# Tuning a helical minibinder against a DUF177 protein

The starting design is an 86-residue, three-helix minibinder set against a DUF177 domain-containing protein from Flavobacteriales.

Target sequence: MSKKIISVFKFIIFVCLINQVKRSDKHILKFSGLKDGLHEFFYSLNEEFFKNFNYSEFNSGKFNISIKLSKKPTNLELKFISKGVINVNCSISNESFNHDLLSKLDLVVNFGEDYDDTNDELLVLPFGSHSIDLDQYFYEMIVLSIPLKLVHPGIKDGTLDSEIVNRLKEFDINQEKSINFDPRWNKLKELKK

Starting binder: SKELRKFFDRFDKSLEKTLKLMMFPGYDKDHVLKRIAKMMLMTARMLMKLEAAAAEGSSPEIEEAIEEVEDLLDMLEDLYAQVENS

Predicted structure:
Amino acid sequence: MSKKIISVFKFIIFVCLINQVKRSDKHILKFSGLKDGLHEFFYSLNEEFFKNFNYSEFNSGKFNISIKLSKKPTNLELKFISKGVINVNCSISNESFNHDLLSKLDLVVNFGEDYDDTNDELLVLPFGSHSIDLDQYFYEMIVLSIPLKLVHPGIKDGTLDSEIVNRLKEFDINQEKSINFDPRWNKLKELKK
Amino acid sequence: SKELRKFFDRFDKSLEKTLKLMMFPGYDKDHVLKRIAKMMLMTARMLMKLEAAAAEGSSPEIEEAIEEVEDLLDMLEDLYAQVENS
């Protein structure tokens, strides 16, 4: 095993050991004791949930989340639907308004030797697990459903991709002299195509 | 190989989502750092598999894949440091 691999595993173990991320409100799905077949779970979130993630780009919000769980002999299949509304300030007029949000997520849960959430579409829980911590999924699915134009000054409908590209070009220009991103980053963006 | 293609596909999707989260003003820095660490773990696991394959019988394709995966780890380490210091 190369020294680089050993160094990376030591770093990750260290990050996991200090990963006592304090979240005061955890949302848990308890699946132990469920019969095989379909089950449904419901959760309500408001802006206080996002303060725990240090995210506060909207004045208020309310989200109702349903999770359809299909329990099979060897795994679980979860389908999340979030329906909500946020109150935000208009970036032009600075007046507040409501905006409806809808987001969905499909997650497969397998059981194995070790916990593994490195794949956004597949969660591996240790054998004998009883529950799932849903908070990371709730946070990501809702935040990514917010149109950037609502929270990023200067972005408008129909110009989102061009504004993102222009912002990245400004970073790349400054990167030649002062900004933080590695030039190899652009190669990975090209791999997306 | 087929496993390596699945790794790159997973890596690209995870990186894209992480980048999108970072575009929201006031994004949760600790959450993004955790996502980067997860990508580093996934990448280190692939590197370990490639090095085991090379030990059983190296080829130019395996050695090239090792270099590419090591470059991804280097990039992730730099990204982690940049986010941490931002």
């Amino acid at each position: 095993m190369s020294k680089k691999i050993i160094s990376v595993f030591k770093f990750i173990i260290f990050v996991c050991l200090i990963n006592q991320v304090k979240r005061s409100d955890k949302h848990i799905l308890k699946f132990s004791g469920l019969k095989d077949g379909l089950h449904e779970f419901f959760y309500s979130l408001n802006e206080e949930f996002f303060k725990n993630f240090n995210y506060s780009e909207f004045n208020s919000g309310k989200f109702n989340i349903s999770i359809k769980l299909s329990k099979k002999p060897t795994n679980l299949e979860l389908k999340f639907i979030s329906k909500g509304v946020i109150n935000v300030n208009c970036s032009i007029s600075n007046e507040s308004f409501n905006h409806d949000l809808l987001s969905k997520l499909d997650l497969v849960v397998n059981f194995g030797e070790d916990y593994d959430d490195t794949n956004d579409e597949l969660l591996v829980l240790p054998f004998g697990s009883h529950s799932i911590d849903l908070d990371q999924y709730f946070y990501e699915m809702i935040v990514l459903s917010i149109p950037l134009k609502l929270v990023h000054p200067g972005i408008k409908d129909g110009t989102l991709d061009s504004e993102i590209v222009n912002r990245l070009k400004e970073f790349d220009i400054n990167q030649e002299k002062s900004i933080n991103f590695d030039p190899r980053w652009n190669k990975l963006k090209e791999l997306k195509k | 190989s087929k496993e390596l293609r699945k790794f790159f596909d997973r890596f690209d999707k995870s990186l894209e989502k992480t980048l999108k989260l970072m575009m929201f003003p006031g994004y949760d820095k600790d959450h993004v750092l955790k996502r980067i660490a997860k990508m580093m773990l996934m990448t280190a696991r692939m590197l370990m598999k490639l090095e085991a394959a090379a030990a059983e019988g190296s080829s130019p394709e395996i050695e090239e894949a090792i270099e590419e995966v090591e470059d991804l780890l280097d990039m992730l380490e730099d990204l982690y440091a940049q986010v941490e210091n931002s």

Helix 2 lies along the target's hydrophobic N-terminal helix and extends basic side chains toward an acidic patch formed by target Asp116, Asp117, Asp120 and Glu140. Helix 1 and the following loop cover the region around target Leu144, while helix 3 reaches both ends of the target chain.

All structures and outcomes here are computed predictions, untested by experiment. Residues belong to the binder unless marked as the target's. Each trial mutates the reference, the best design so far, and is compared with it.

## Trial 1: Lys17Phe + Glu77Met

Predicted binding is far weaker. In the reference, Lys17 lies against target Asp120 and Leu144, while Glu77 only grazes target Val8. The mutant cannot be placed reliably, so a mismatch between phenylalanine and the acidic patch is only a possible explanation.

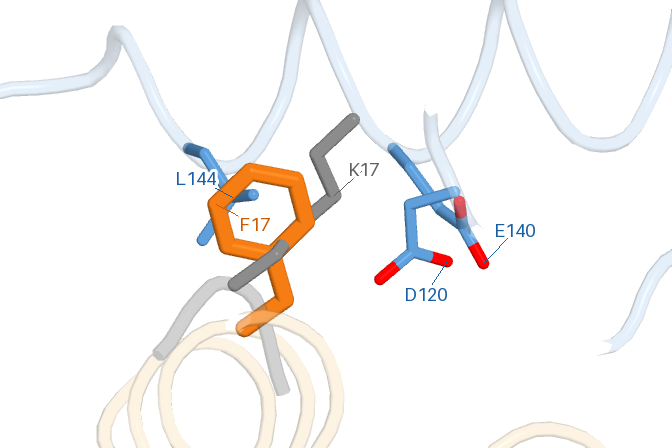
Lys17Phe beside target Asp120, Glu140 and Leu144, with the old side chain gray, the new one orange and target residues blue. Here and below, any dashes link polar atoms that lie close in one sampled model; only those that persist from model to model count as bonds in the text.

## Trial 2: Arg10Ser + Lys38Thr

This pair ranks worse. Ser10 hydrogen-bonds to target Asn119, which arginine also touches. Thr38 keeps contact with target Thr118 but loses lysine's salt bridge to target Asp117 and hydrogen bond to target Gln136, and the binder shifts. A short, neutral side chain probably cannot replace those links.

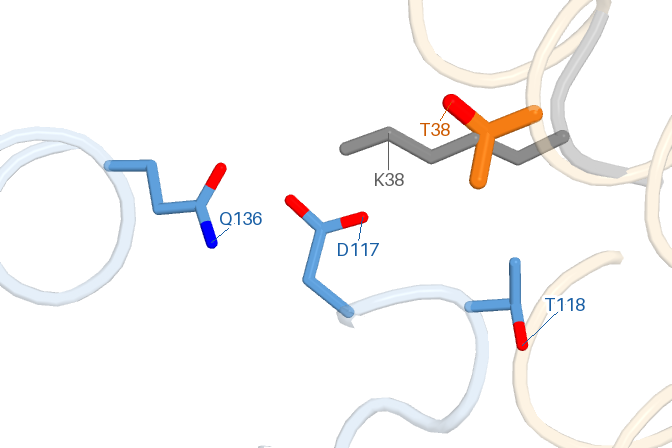
Lys38Thr with target Asp117, Thr118 and Gln136.

## Trial 3: Leu19Met + Leu21Asn

Together these mutations are predicted to be very harmful. Met19 reaches target Phe171, but Asn21 only skims target Glu140 and Leu144, where leucine sits snugly, and the binder moves. Losing nonpolar bulk at position 21 is a plausible cause.

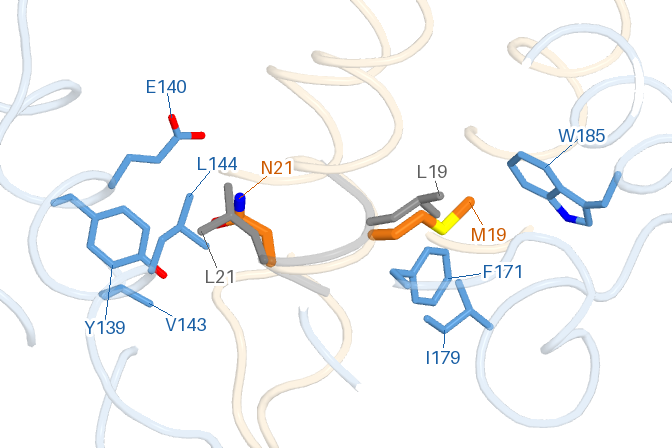
Leu19Met + Leu21Asn with target Glu140, Leu144, Phe171 and Trp185.

## Trial 4: Phe24Lys + Asp28Ser

Predicted binding is stronger, and this design becomes the reference. Lys24 retains phenylalanine's contacts with target Val143, Leu144 and Leu148 and adds a hydrogen bond to the backbone of target Ile146. Ser28 keeps a backbone hydrogen bond to target Tyr139 and gains a bond to the backbone of target Phe53.

Lysine may suit this site because its hydrocarbon stem covers nonpolar surface while its amine can reach a carbonyl. Neither mutation is tested alone, so the credit stays with the pair.

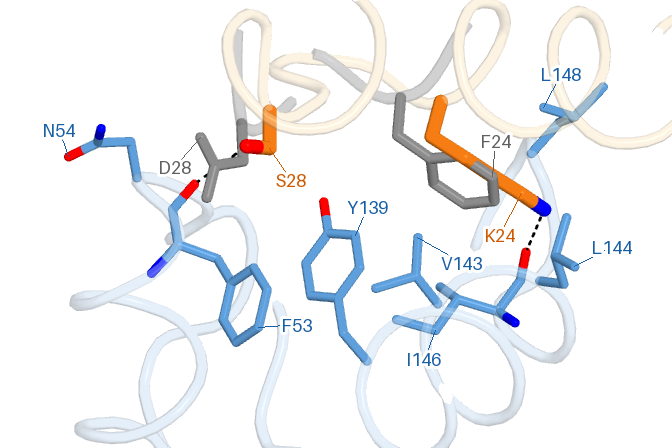
Phe24Lys + Asp28Ser with target Phe53, Tyr139, Val143, Leu144, Ile146 and Leu148.

## Trial 5: Lys34Asn + Glu77Asn + Leu79His

The design ranks about the same, so the reference stands. Asn34 hydrogen-bonds to target Asn19, already lysine's neighbor. His79 trades contact with target Trp185 for a hydrogen bond to target Asp182, and Asn77 gives up only marginal contacts. These exchanges may roughly cancel.

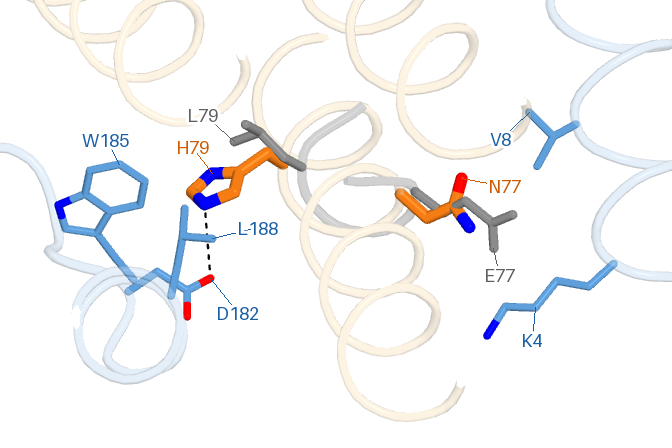
Glu77Asn + Leu79His with target Lys4, Val8, Asp182 and Trp185.

## Trial 6: Lys17Ala + Ala37Leu + Gln82Arg

This combination ranks far worse. Leu37 gains contact with target Phe11, Ile12 and Val15, but Ala17 hardly reaches target Asp120 and Leu144. Arg82 loses a faint contact with target Arg184. Removing Lys17 is again suspect, although repulsion between the arginines could contribute.

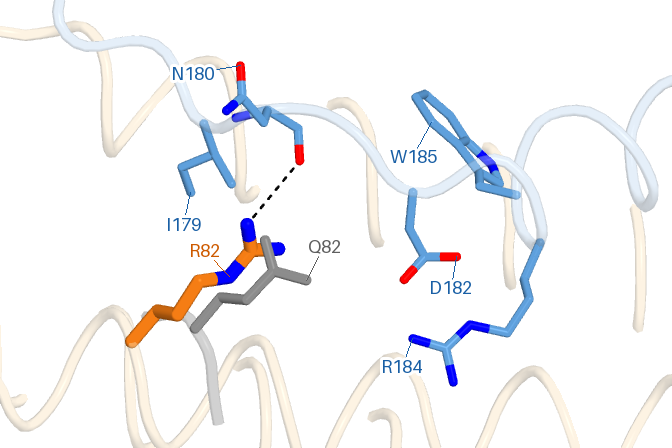
Gln82Arg with target Asp182, Arg184 and Trp185.

## Trial 7: Arg35Tyr + Lys38Thr

Here predicted binding is much weaker. In the reference, Arg35 forms salt bridges with target Asp120 and Glu140, and Lys38 with target Asp117. No dependable arrangement emerges for the mutant, which suggests that positive charge facing the acidic patch helps position the binder.

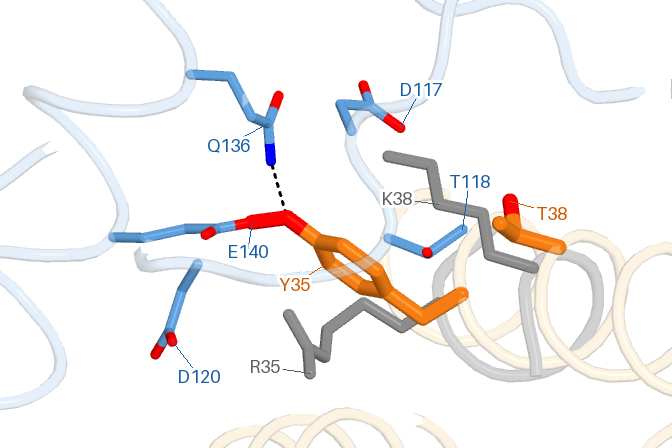
Arg35Tyr + Lys38Thr with target Asp117, Asp120, Gln136 and Glu140.

## Trial 8: Leu72Met + Leu73His

The pair is predicted to be harmless, but brings no gain and is not kept. Met72 picks up target Leu188, while His73 stays on target Val8 and leaves target Lys4. New contacts elsewhere on helix 3 may be offset by losses at Met48 and Glu51.

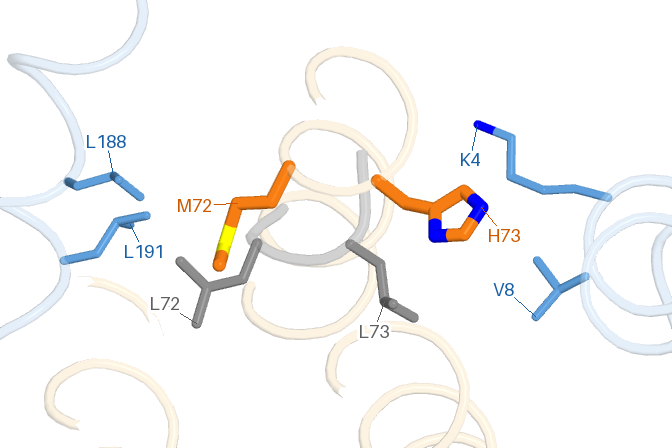
Leu72Met + Leu73His with target Lys4, Val8, Leu188 and Leu191.

## Trial 9: Asp12Gly + Ala44Ser + Glu77Val

The ranking is essentially unchanged. Gly12 gives up a salt bridge to target Lys192, Ser44 keeps target Phe9 but loses target Val8, and Val77 has no lasting partner. Although the binder shifts, that salt bridge appears dispensable.

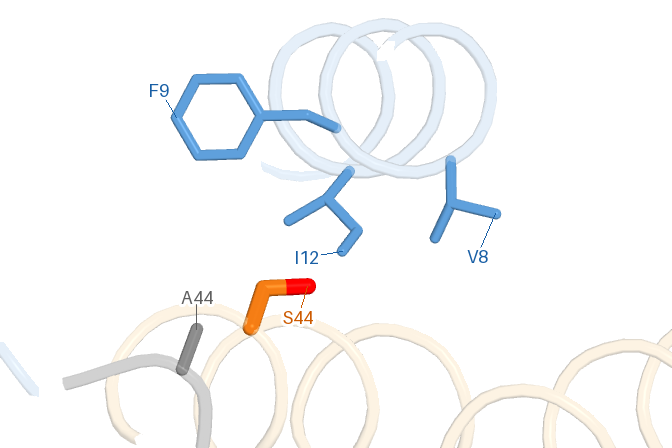
Ala44Ser with target Val8, Phe9 and Ile12.

## Trial 10: Arg10Ile + Glu16Asp + Gln82Glu

These mutations are predicted to be helpful as a set, and all enter the reference. Ile10 touches target Asn119 as arginine does, position 16 remains without a steady partner, and Glu82 still only brushes target Arg184. The contacts do not explain the gain.

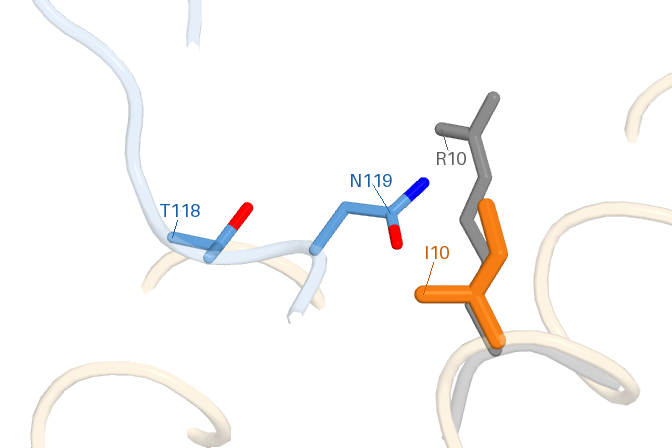
Arg10Ile with target Thr118 and Asn119.

## Trial 11: Lys20Glu + Lys38Leu + Met75Arg

The mutant ranks far worse and has no reliable placement. Leucine cannot reproduce the bonds from Lys38 to target Asp117 and Gln136. Met75 rests against target Lys187 and Leu188, where arginine might be repelled, and Glu20 reverses a charge near target Leu144. Any of these could contribute.

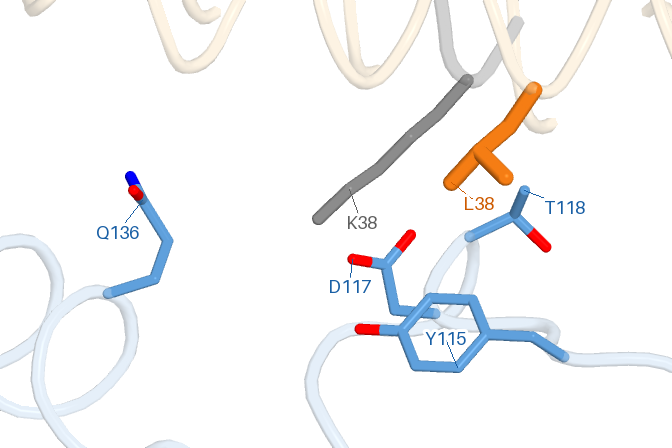
Lys38Leu with target Tyr115, Asp117, Thr118 and Gln136.

## Trial 12: Leu19Phe + Glu51Leu

Predicted binding holds about level. Unlike leucine, Phe19 settles against target Phe181 and Trp185, while Leu51 loses glutamate's contact with target Met1. Leu41 and Ala44 also leave target Phe9, perhaps cancelling any benefit from the aromatic contacts.

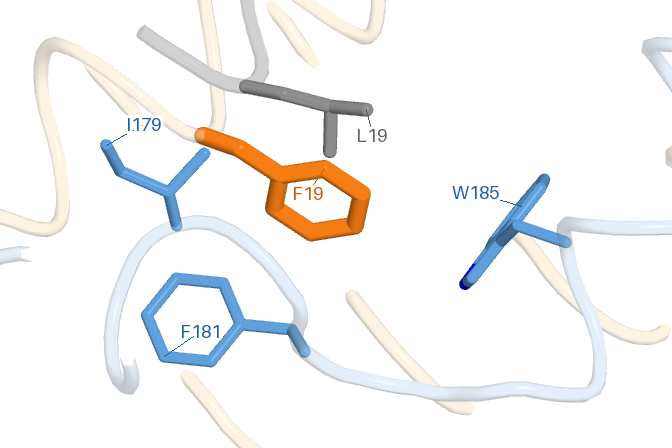
Leu19Phe with target Ile179, Phe181 and Trp185.

## Trial 13: Asp30Arg + Met48Leu

This pair is predicted to be neutral. The hydrogen bond from position 30 moves from target Asn54 to the backbone of target Asn52. Leu48 preserves contact with target Ile5 and Phe9 and adds target Met1, so either hydrophobic side chain seems adequate.

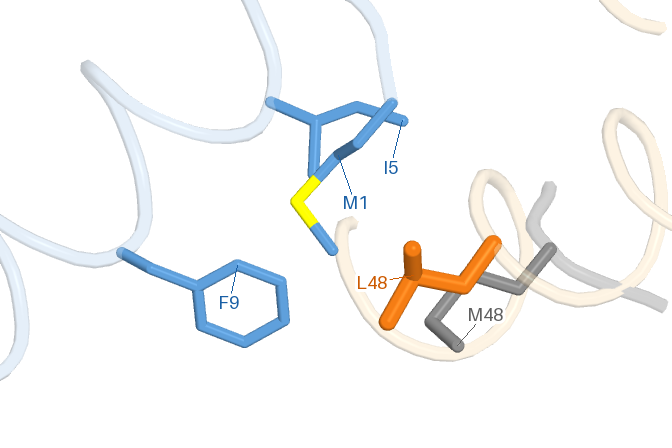
Met48Leu with target Met1, Ile5 and Phe9.

## Trial 14: Leu21Phe + Leu73Phe

The design ranks alongside the reference. Phe21 covers target Glu140, Val143 and Leu144 just as leucine does, and Phe73 retains target Val8 but not target Lys4. Taken with trial 3, this suggests that hydrophobic bulk matters more than exact shape at position 21.

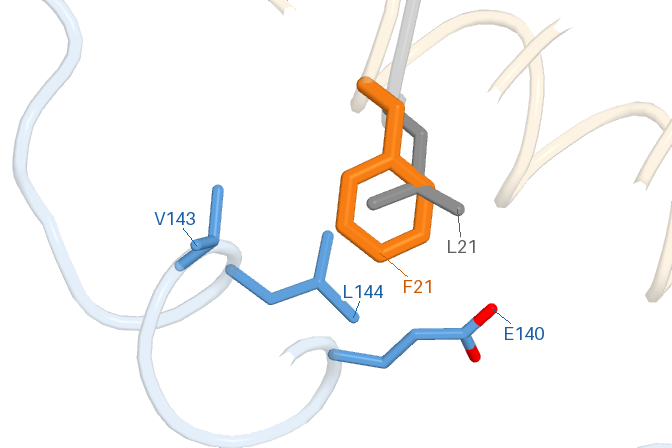
Leu21Phe with target Glu140, Val143 and Leu144.

## Trial 15: Lys20Tyr + Glu82Leu

Predicted binding becomes far weaker. Tyr20 presses against target Leu144, which Lys20 only grazes, while Lys24 loses both its side-chain contact and its hydrogen bond there. Leu21 also leaves target Glu140. The ring may displace its neighbors, though removing Glu82 from the vicinity of target Arg184 could matter too.

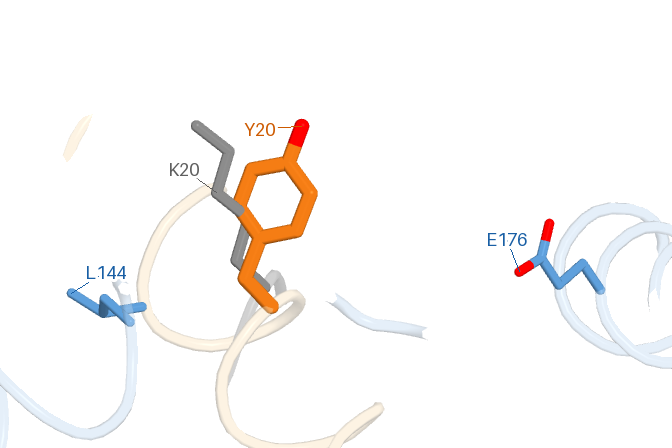
Lys20Tyr with target Leu144 and Glu176.

## Trial 16: Asp30Ser + Ala44Val

These mutations are predicted to be harmless, with no clear gain. Ser30 loses the hydrogen bond to target Asn54, while Val44 keeps target Phe9 and adds target Val8. Position 44 apparently has room for a slightly larger side chain.

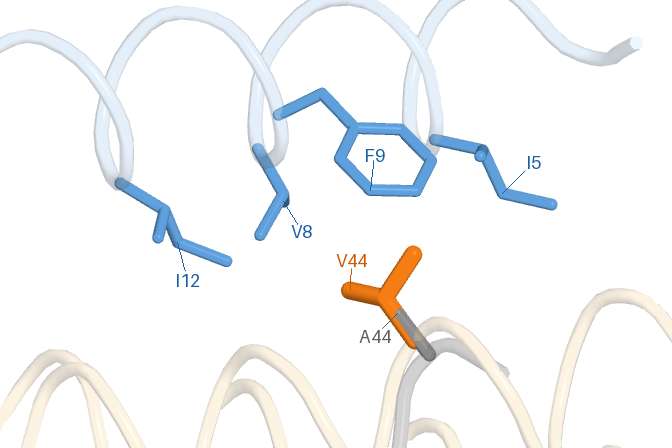
Ala44Val with target Ile5, Val8, Phe9 and Ile12.

## The final design and what the target wants

The best design comes from trial 10 and carries Arg10Ile + Glu16Asp + Phe24Lys + Asp28Ser + Gln82Glu. It ranks better than the start, and its interface is predicted with confidence.

Final binder: SKELRKFFDIFDKSLDKTLKLMMKPGYSKDHVLKRIAKMMLMTARMLMKLEAAAAEGSSPEIEEAIEEVEDLLDMLEDLYAEVENS

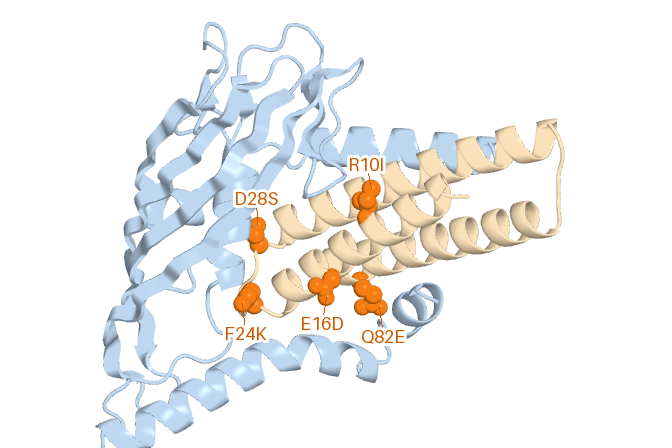
The final complex, with the target pale blue, the binder pale orange and side chains that differ from the start as orange spheres.

The predictions favor long, positive side chains facing the target's acidic patch, notably Lys17, Arg35 and Lys38. Every trial that replaces one of them ranks worse, although each includes other mutations. Arg45, never varied, extends this network to target Asp116.

They also favor a bulky hydrophobic residue at position 21, and Lys24 with Ser28 in the loop, where both can hydrogen-bond to the target's backbone. Nonpolar Met40, Leu41, Leu47 and Met48 cover the target's N-terminal helix in the model. Ile10, Asp16 and Glu82 are favored as a group, for unclear reasons.

Positions 30, 44 and 73 tolerate each replacement tried, and extra contacts alone do not ensure stronger predicted binding. The predictions argue against removing the basic anchors, making position 21 small and polar, or replacing Lys20 with an acidic or aromatic residue beside target Leu144.